# Tuning an antibody against a PIN-family toxin

The target is a putative PIN-family toxin from a Chloroflexota toxin-antitoxin system: MRIVLDTNVLVSALVAAKSAPAQILARCHSGELELVASPDSLAELRRVLHYPHIRKRLTYSDEQIEGYVAYLEQTAVLLTPTITVQAVPGDPDDDLFVALALEAQAPYLVSGDKHLLSVGHYAGVTILKPAAFLQLWQTLHPEPE

The starting antibody Fv: VH: QVQLQQSDAELVKPGASVKISCKASGYSFDERSMHWVKQKPEQGLEWIGYIYPGLGYTKYNEKFKGKATLTADKSSSTAYMQLNSLTSEDSAVYFCKMNALGYWGQGTTLTVSS VL: DIVMTQSQKFMSTSLGNRVSVTCKASQNIHEFLAWFQQKPGQSPKTLIYSASYRFSGVPDRFTGSGSGTDFTLTINNVQSEDLAEYFCQQLFSSPPTFGGGTKLEIK

In silico complex, binder last:
Amino acid sequence: MRIVLDTNVLVSALVAAKSAPAQILARCHSGELELVASPDSLAELRRVLHYPHIRKRLTYSDEQIEGYVAYLEQTAVLLTPTITVQAVPGDPDDDLFVALALEAQAPYLVSGDKHLLSVGHYAGVTILKPAAFLQLWQTLHPEPE
Amino acid sequence: QVQLQQSDAELVKPGASVKISCKASGYSFDERSMHWVKQKPEQGLEWIGYIYPGLGYTKYNEKFKGKATLTADKSSSTAYMQLNSLTSEDSAVYFCKMNALGYWGQGTTLTVSS
Amino acid sequence: DIVMTQSQKFMSTSLGNRVSVTCKASQNIHEFLAWFQQKPGQSPKTLIYSASYRFSGVPDRFTGSGSGTDFTLTINNVQSEDLAEYFCQQLFSSPPTFGGGTKLEIK
């Protein structure tokens, strides 16, 4: 299954190793989920990981930040959306993630952003919080026993 | 099923160029990275670089900049690696592979002999 | 460049035994390590990614462990088809470098 994670979910996965974002990212590493990204979304992630208030929480070196981005770049489904959407009023940066999900035919976009979450659903893409996605995933793929 | 079919073995003279092909099937060629790896029996495996065919985006190991050029033809789902200014040190088996973690081609043996 | 070291170039075992192949990174690579199997005369095959996750179609007897700098590939209940060379590769820093390989022989 293909999935889009917004920038803040990817950042949260690094900051809090036992969080819902971190558990979702682990499912991407296992191959049960396929992370979809773009050159622009990875560039945004790189920028955000270098913000002072994020850096303080990470306790990571510049090399570790670049390693995380490089790993995603080497393992993700990587594309640039050719479609334009106006899914999120007044926030064209969030439209990128919706466009990416549509282009990749990813049924889910995982976000903590209230603007994206208020859209809820757009053209076959369901937008939900990390914890809600994990609950849905566990319902769809129950562990044996 | 994912298949990567590489071109046949090459015997070339020093100073020449060669172009090795890798034809992909069974997955979305445009959306996955295609990696190239060099293998020598006593020197092991070396990563050369990758291309994202849909984007034309490439990344190279600095050691192979100027030596290798990665291209792709989306219409034929075929990736290419051109090696320039060949020397005996370029004699190796060259592999393509889908994604950093995916399936490998069968390998193409290159022999550079005077 | 990050140097990946597989200190044992050769290992011998018997059918049904457990073997462990080790790989050490010259610096912290977290969990960004993969294991590959190359049988004689064949191309490599992916076994393990992210240090511990089995690639599609890989038997359960292959397990990966470790993080940071020290990593282990464990093969339980060794079978005759496990005669191969095993390589690690780090995917943390460019260029993604390989270990020198460990050849597994069956007595």
């Amino acid at each position: 299954m293909r999935i889009v994670l917004d920038t803040n979910v990817l950042v949260s996965a690094l900051v809090a190793a036992k969080s819902a974002p971190a558990q979702i990212l682990a499912r991407c590493h296992s191959g049960e989920l396929e992370l979809v990204a773009s050159p622009d979304s990875l560039a945004e992630l790189r920028r955000v990981l270098h913000y002072p208030h994020i850096r303080k929480r990470l306790t990571y070196s510049d090399e570790q930040i670049e390693g995380y981005v490089a790993y995603l770049e080497q393992t993700a489904v990587l594309l640039t959306p050719t479609i334009t959407v106006q899914a999120v009023p007044g926030d064209p940066d969030d439209d990128l993630f919706v466009a990416l999900a549509l282009e990749a035919q990813a049924p889910y976009l995982v976000s903590g952003d209230k603007h994206l979450l208020s859209v809820g659903h757009y053209a076959g893409v369901t937008i939900l919080k990390p914890a809600a996605f994990l609950q849905l995933w566990q319902t769809l793929h129950p562990e044996p026993e | 099923q994912v298949q990567l079919q590489q071109s046949d073995a090459e015997l070339v003279k020093p100073g020449a160029s060669v172009k090795i092909s890798c034809k992909a099937s069974g997955y979305s060629f445009d959306e996955r990275s295609m990696h190239w790896v060099k293998q020598k029996p006593e020197q092991g495996l070396e990563w050369i670089g990758y291309i994202y065919p849909g984007l034309g985006y490439t990344k190279y190991n600095e050691k192979f900049k100027g030596k290798a050029t990665l291209t792709a033809d989306k219409s034929s789902s075929t990736a290419y690696m051109q090696l320039n200014s060949l020397t005996s040190e370029d004699s190796a088996v060259y592999f393509c592979k889908m994604n950093a973690l995916g399936y490998w081609g069968q390998g193409t043996t290159l022999t550079v002999s005077s | 460049d990050i140097v990946m070291t597989q200190s044992q170039k050769f290992m011998s075992t018997s059918l049904g035994n457990r073997v462990s192949v080790t790989c050490k990174a010259s610096q912290n690579i977290h969990e960004f390590l993969a294991w590959f199997q190359q049988k004689p005369g064949q191309s490599p095959k992916t076994l393990i990614y992210s240090a511990s996750y089995r690639f599609s179609g890989v038997p359960d007897r292959f397990t990966g462990s470790g993080s940071g700098t020290d990593f282990t590939l464990t093969i339980n209940n060794v079978q005759s088809e496990d005669l191969a060379e095993y390589f690690c590769q780090q995917l943390f820093s460019s260029p993604p470098t390989f270990g020198g390989g460990t050849k597994l022989e069956i007595k």

The heavy-chain loops meet target Arg2, Glu34 and the stretch from Glu73 to Thr80. The light chain covers the target helix bearing Gln64, Tyr68 and Tyr71, plus the loop around His29.

All structures and outcomes here are computed, not measured. Each mutant is built on and compared with the reference, the best design so far. Numbering is sequential along each chain, and residues without a chain label are the target's.

## Heavy-chain M34L, light-chain E31D/S94L

What do these mutations do to binding? They are predicted to enhance it greatly, making this the reference.

Light-chain Leu94 in CDR-L3 brushes Ala70 and Gln74, where serine made no steady contact. The other two positions stay off the target, and heavy-chain Lys59 loses its salt bridge to Glu73. The contacts don't explain so large a gain.

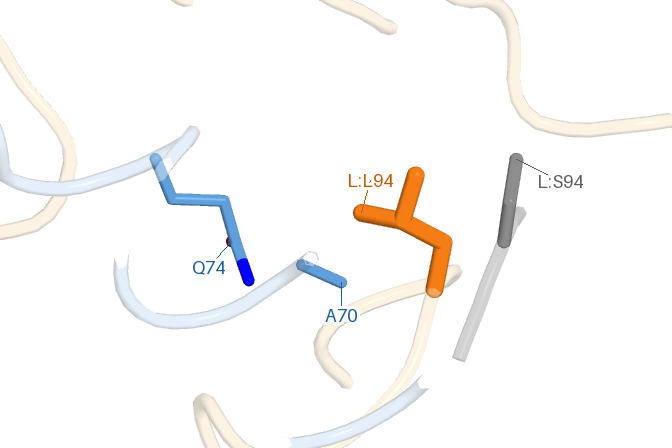
Light-chain S94L beside Ala70 and Gln74, with the old side chain gray, the new one orange and target residues blue. Throughout, dashed lines are the polar contacts of just the one model drawn; only those that persist from model to model count as bonds in the text.

## Heavy-chain E31I/H35N

Suppose we swap in this pair: is it an upgrade? No, a predicted downgrade.

In CDR-H1, heavy-chain Ile31 keeps glutamate's packing on Val77 and backbone hydrogen bond with Leu78, but cannot salt-bridge to Arg2. Heavy-chain Asn35 loses histidine's light touch on Gln74. Leaving Arg2 without a polar partner may be part of the cost.

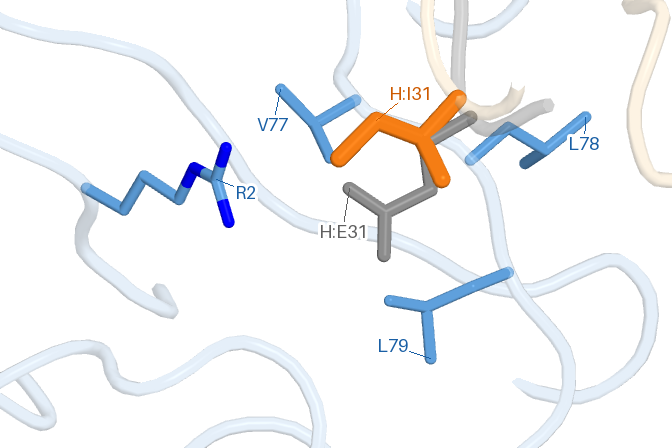
Heavy-chain E31I with Arg2, Val77, Leu78 and Leu79.

## Heavy-chain A100R, light-chain Y53D

Would these tighten or loosen the grip? Loosen it sharply, the prediction says.

Heavy-chain Ala100 in CDR-H3 packed on Gln74 and shared a backbone hydrogen bond with it. Arginine only grazes Cys28 to Ser30 and Thr75, and the pose shifts, suggesting it is too bulky. In CDR-L2, light-chain Asp53 trades tyrosine's packing on Ala26 and Arg27 for a salt bridge to Arg27.

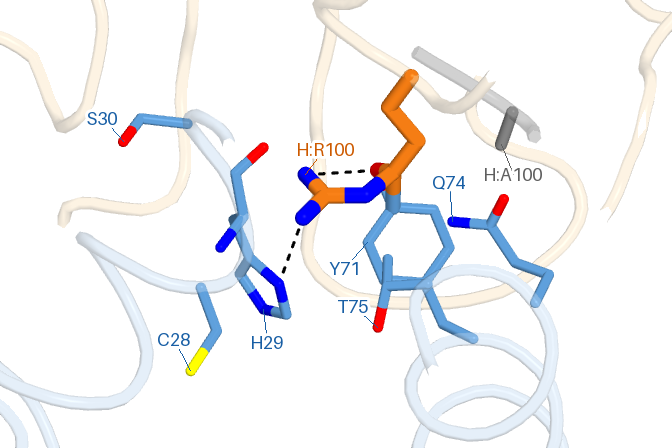
Heavy-chain A100R with Cys28, His29, Ser30, Tyr71, Gln74 and Thr75.

## Heavy-chain L55S, light-chain L91Y

How does binding respond to this pair? It is predicted to suffer badly.

Heavy-chain Leu55 in CDR-H2 rested on Pro39 and Leu78, and light-chain Leu91 on Tyr71. The mutant has no reliable modelled placement. Serine may be too small and polar for its greasy patch, or tyrosine too large for its spot.

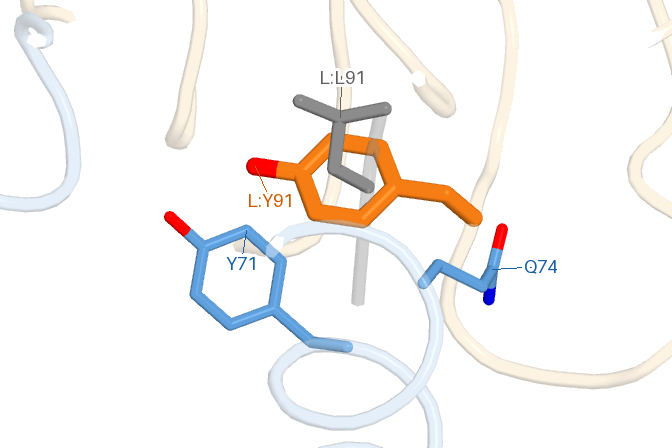
Light-chain L91Y with Tyr71 and Gln74.

## Heavy-chain E31S, light-chain S50V

Would swapping these in be an upgrade? No, a steep predicted downgrade.

The complex cannot be modelled with confidence. Serine is probably too short to replace heavy-chain Glu31 against Arg2, while valine lacks the hydroxyl of light-chain Ser50, which hydrogen-bonded to Tyr71 and the Ala26 backbone.

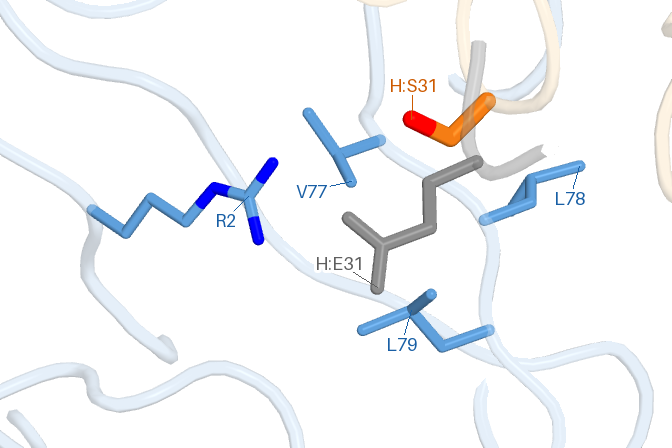
Heavy-chain E31S with Arg2, Val77, Leu78 and Leu79.

## Light-chain Y53R/P96V

Does the grip tighten or loosen? It is expected to loosen considerably.

Light-chain Arg53 replaces a ring packed on Ala26 and Arg27 with a positive charge close to Arg27, so repulsion plausibly compounds the lost packing. Light-chain Val96 skims Gln74, as proline did.

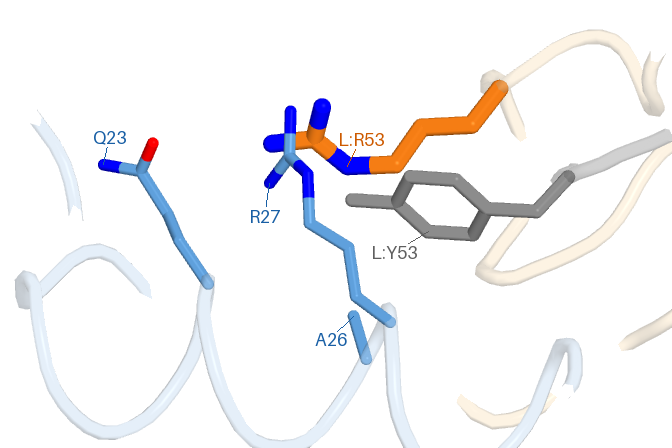
Light-chain Y53R with Gln23, Ala26 and Arg27.

## Heavy-chain L55S, light-chain H30G

What happens to binding here? The prediction is a severe drop.

Glycine removes the CDR-L1 histidine that leaned on Tyr60, and no trustworthy pose emerges. That also happened in the earlier mutant carrying heavy-chain L55S, which casts suspicion on losing the leucine without isolating it.

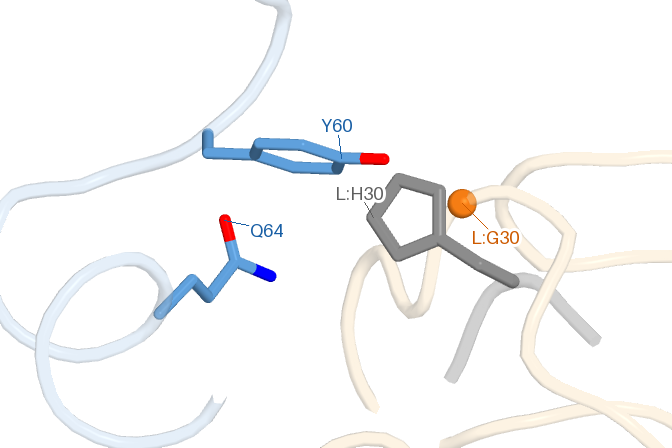
Light-chain H30G with Tyr60 and Gln64.

## Heavy-chain Y50P, light-chain D31N/Y53L

Suppose all three go in: an upgrade? No, a large computed downgrade.

Proline removes the hydrogen bond from heavy-chain Tyr50 to Glu73, and nearby heavy-chain Tyr52 loses its bonds to the target backbone. Light-chain Leu53 just reaches Ala26, giving up Arg27. Light-chain position 31 stays out of contact, so the lost tyrosines are the likelier causes.

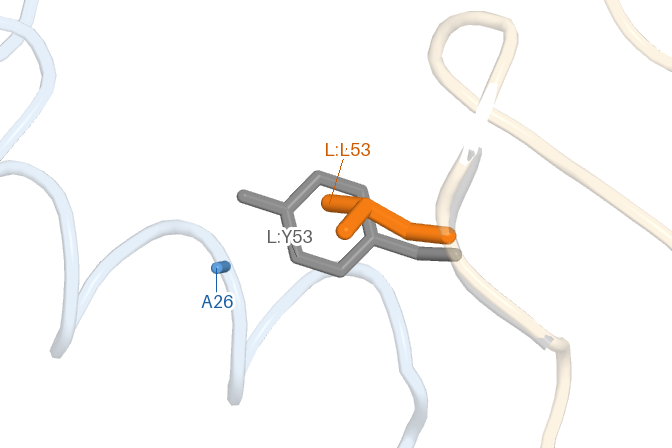
Light-chain Y53L near Ala26, with the old binder laid onto the new pose.

## Heavy-chain Y52G/L55Q

Tighter or looser with this pair? Much looser, by prediction.

Heavy-chain Tyr52 hydrogen-bonded to the backbone of Glu73 and Ala76 and joined heavy-chain Leu55 in covering Leu78. With glycine and glutamine, the pose is too uncertain to read. Stripping both side chains from that hydrophobic patch is a plausible reason.

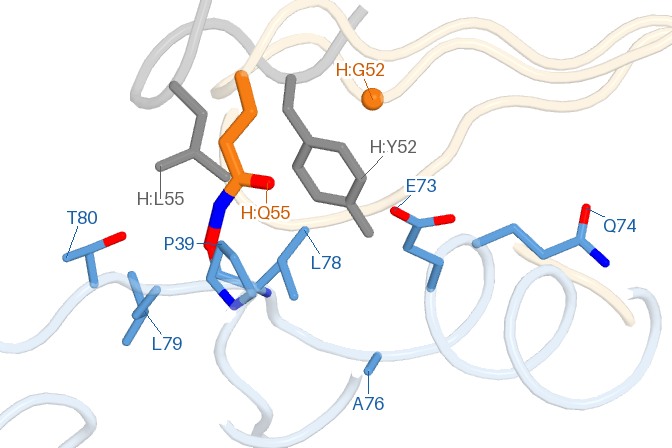
Heavy-chain Y52G/L55Q with Pro39, Glu73, Gln74, Ala76 and Leu78 to Thr80.

## Heavy-chain L101S, light-chain S56T

What do these do to binding? They are predicted to impair it.

Heavy-chain Leu101 packed on His29, whereas serine makes no lasting contact. Light-chain Thr56 drops serine's faint touch on Ser30. The leucine's packing looks like the greater loss.

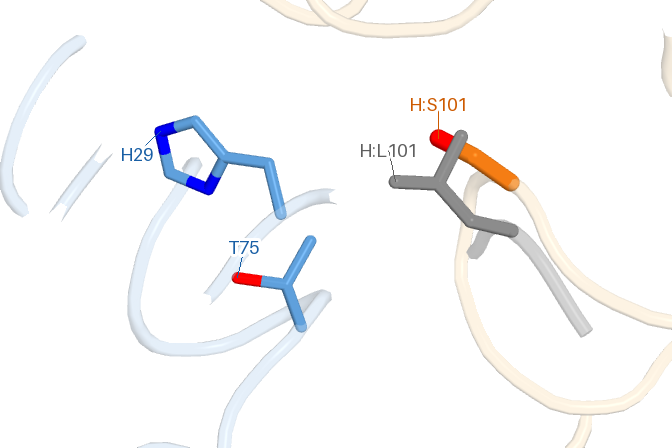
Heavy-chain L101S with His29 and Thr75.

## Heavy-chain A100S, light-chain F92L

Is this swap an upgrade? Yes, a predicted upgrade, and it becomes the reference.

Light-chain Phe92 packed on Gln64 and Gly67; leucine settles against Tyr60, Gln64 and Tyr68, perhaps fitting the surface better. Heavy-chain Ser100 only brushes Gln74 and Thr75, losing alanine's backbone bond, but heavy-chain His35 and Tyr50 now pack on Gln74. Light-chain Ser50 loses its bond to Tyr71, which therefore seems dispensable.

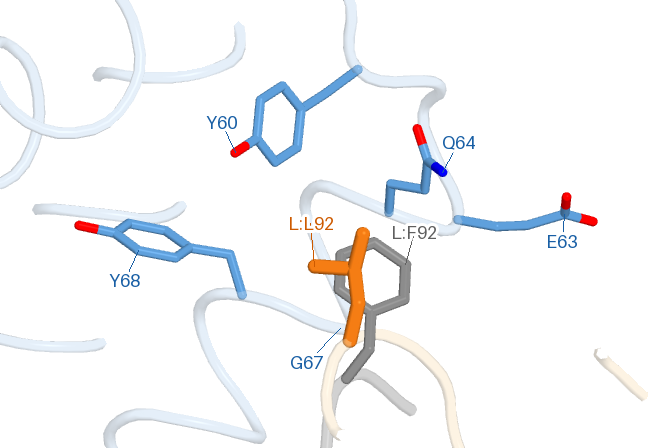
Light-chain F92L with Tyr60, Glu63, Gln64, Gly67 and Tyr68.

## Heavy-chain S100D, light-chain S50T

Would these tighten or loosen the hold? The modelled hold loosens markedly.

Heavy-chain Asp100 loses serine's touch on Gln74 and grazes only Thr75, with no salt bridge to reward its charge. Light-chain Thr50 loses serine's packing and hydrogen bond at Ala26. Both positions may have little room for anything larger.

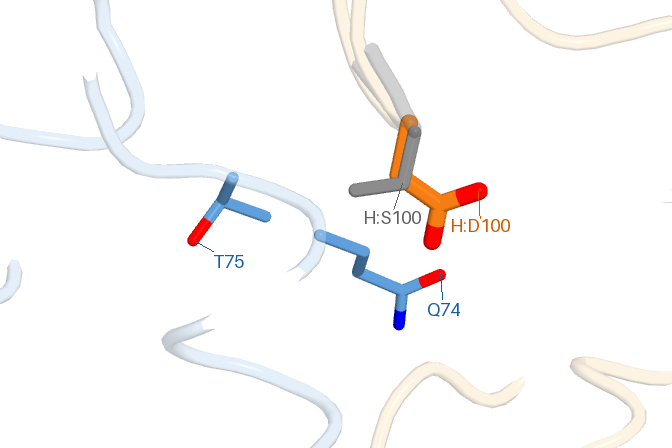
Heavy-chain S100D with Gln74 and Thr75.

## Heavy-chain N99G, light-chain Y53Q

How does binding fare with these? Far worse, according to the prediction.

Glycine gives up the packing of heavy-chain Asn99 on Thr75. Light-chain Gln53 keeps neither tyrosine's packing on Ala26 and Arg27 nor its hydrogen bond to Arg27, and light-chain Ser50 lets go of Ala26 too. The ring may anchor this edge of the interface.

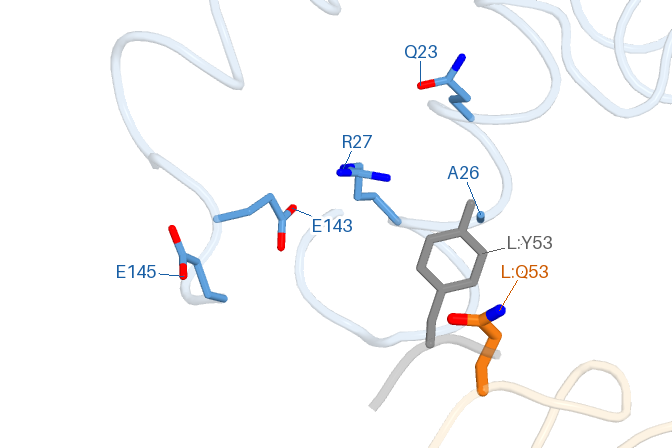
Light-chain Y53Q with Gln23, Ala26, Arg27, Glu143 and Glu145.

## Light-chain Q27N/H30W

Suppose CDR-L1 takes both: an upgrade? No, a major predicted downgrade.

Light-chain His30 packed on Thr59 and Tyr60, but tryptophan lies against Gln64 instead. Light-chain Asn27 loses glutamine's slight contact with Gln64. Light-chain Phe32 also leaves Tyr60, suggesting that the larger ring unsettles the loop.

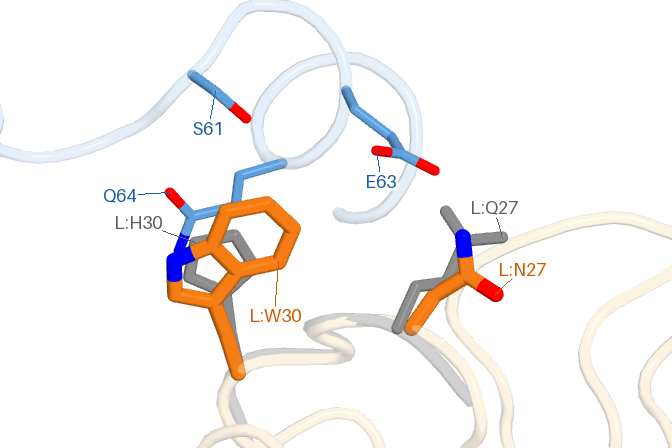
Light-chain Q27N/H30W with Ser61, Glu63 and Gln64, the old binder laid onto the new pose.

## Heavy-chain E31Q/Y52L

Does this pair tighten or loosen the grip? It tightens the predicted grip, giving a new reference.

Heavy-chain Gln31 replaces the salt bridge to Arg2 with a hydrogen bond and keeps its contacts from Val77 to Leu79. Heavy-chain Leu52 gives up tyrosine's bond to the Ala76 backbone but packs on Glu73 as well as Leu78. Heavy-chain Ser100 gains a backbone bond with Gln74. Apparently neither the charge nor the ring is essential.

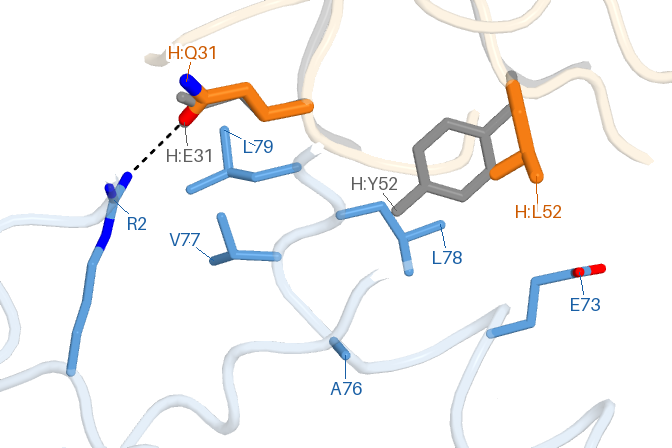
Heavy-chain E31Q/Y52L with Arg2, Glu73 and Ala76 to Leu79.

## Heavy-chain N99I, light-chain L91Y

What do these mutations do to binding? They are predicted to weaken it greatly.

Heavy-chain Asn99 packed on Ser30 and Thr75 and hydrogen-bonded to the Thr75 backbone. Isoleucine cannot make that side-chain bond and only skims the surface. Light-chain Tyr91 keeps leucine's contact with Tyr71 and adds His29, yet both mutants carrying it fare badly, hinting at crowding.

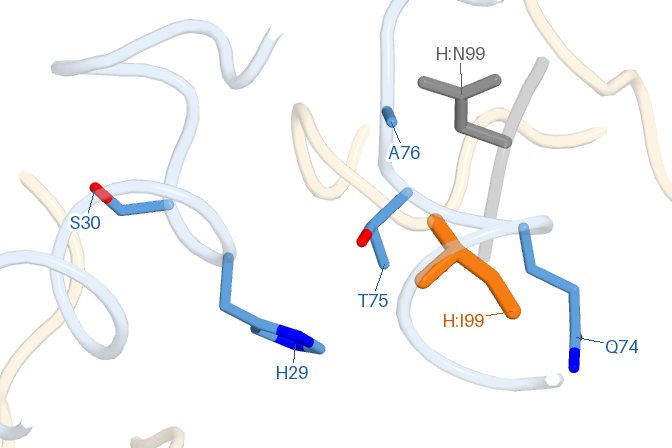
Heavy-chain N99I with His29, Ser30, Gln74, Thr75 and Ala76.

## What this target wants

The best design carries heavy-chain E31Q/M34L/Y52L/A100S and light-chain E31D/F92L/S94L: VH: QVQLQQSDAELVKPGASVKISCKASGYSFDQRSLHWVKQKPEQGLEWIGYILPGLGYTKYNEKFKGKATLTADKSSSTAYMQLNSLTSEDSAVYFCKMNSLGYWGQGTTLTVSS VL: DIVMTQSQKFMSTSLGNRVSVTCKASQNIHDFLAWFQQKPGQSPKTLIYSASYRFSGVPDRFTGSGSGTDFTLTINNVQSEDLAEYFCQQLLSLPPTFGGGTKLEIK

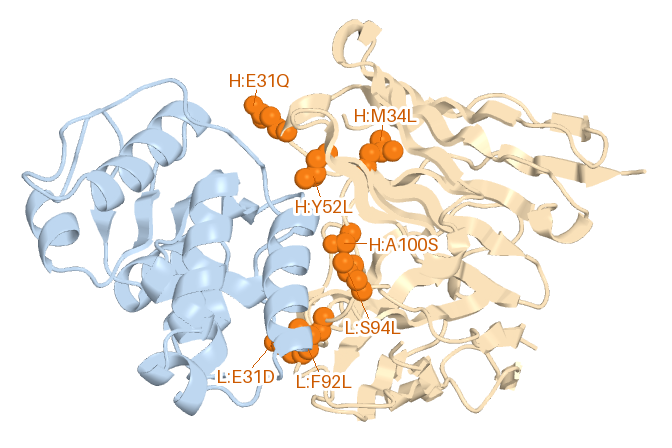
The final complex, target pale blue and binder pale orange, with side chains that differ from the start as orange spheres.

Its modelled interface is confident, and its predicted binding is far better than at the start. Since mutations always came in groups, preferences at single positions are inferences.

On the heavy chain, the predictions favor a long polar residue at 31 facing Arg2, tyrosine at 50 for Glu73, and leucines at 52 and 55 over Leu78 and Pro39. In CDR-H3 they favor asparagine at 99 against Thr75, a small uncharged residue at 100 beside Gln74, and leucine at 101 on His29.

On the light chain, they favor serine at 50 and tyrosine at 53 against Ala26 and Arg27, histidine at 30 on Tyr60, and leucines at 91, 92 and 94 along the target helix.

They disfavor bulk or charge at heavy-chain 100, polar replacements for heavy-chain Leu55 and Leu101, larger rings at light-chain 30 and 91, and giving up light-chain Tyr53, even for a salt bridge.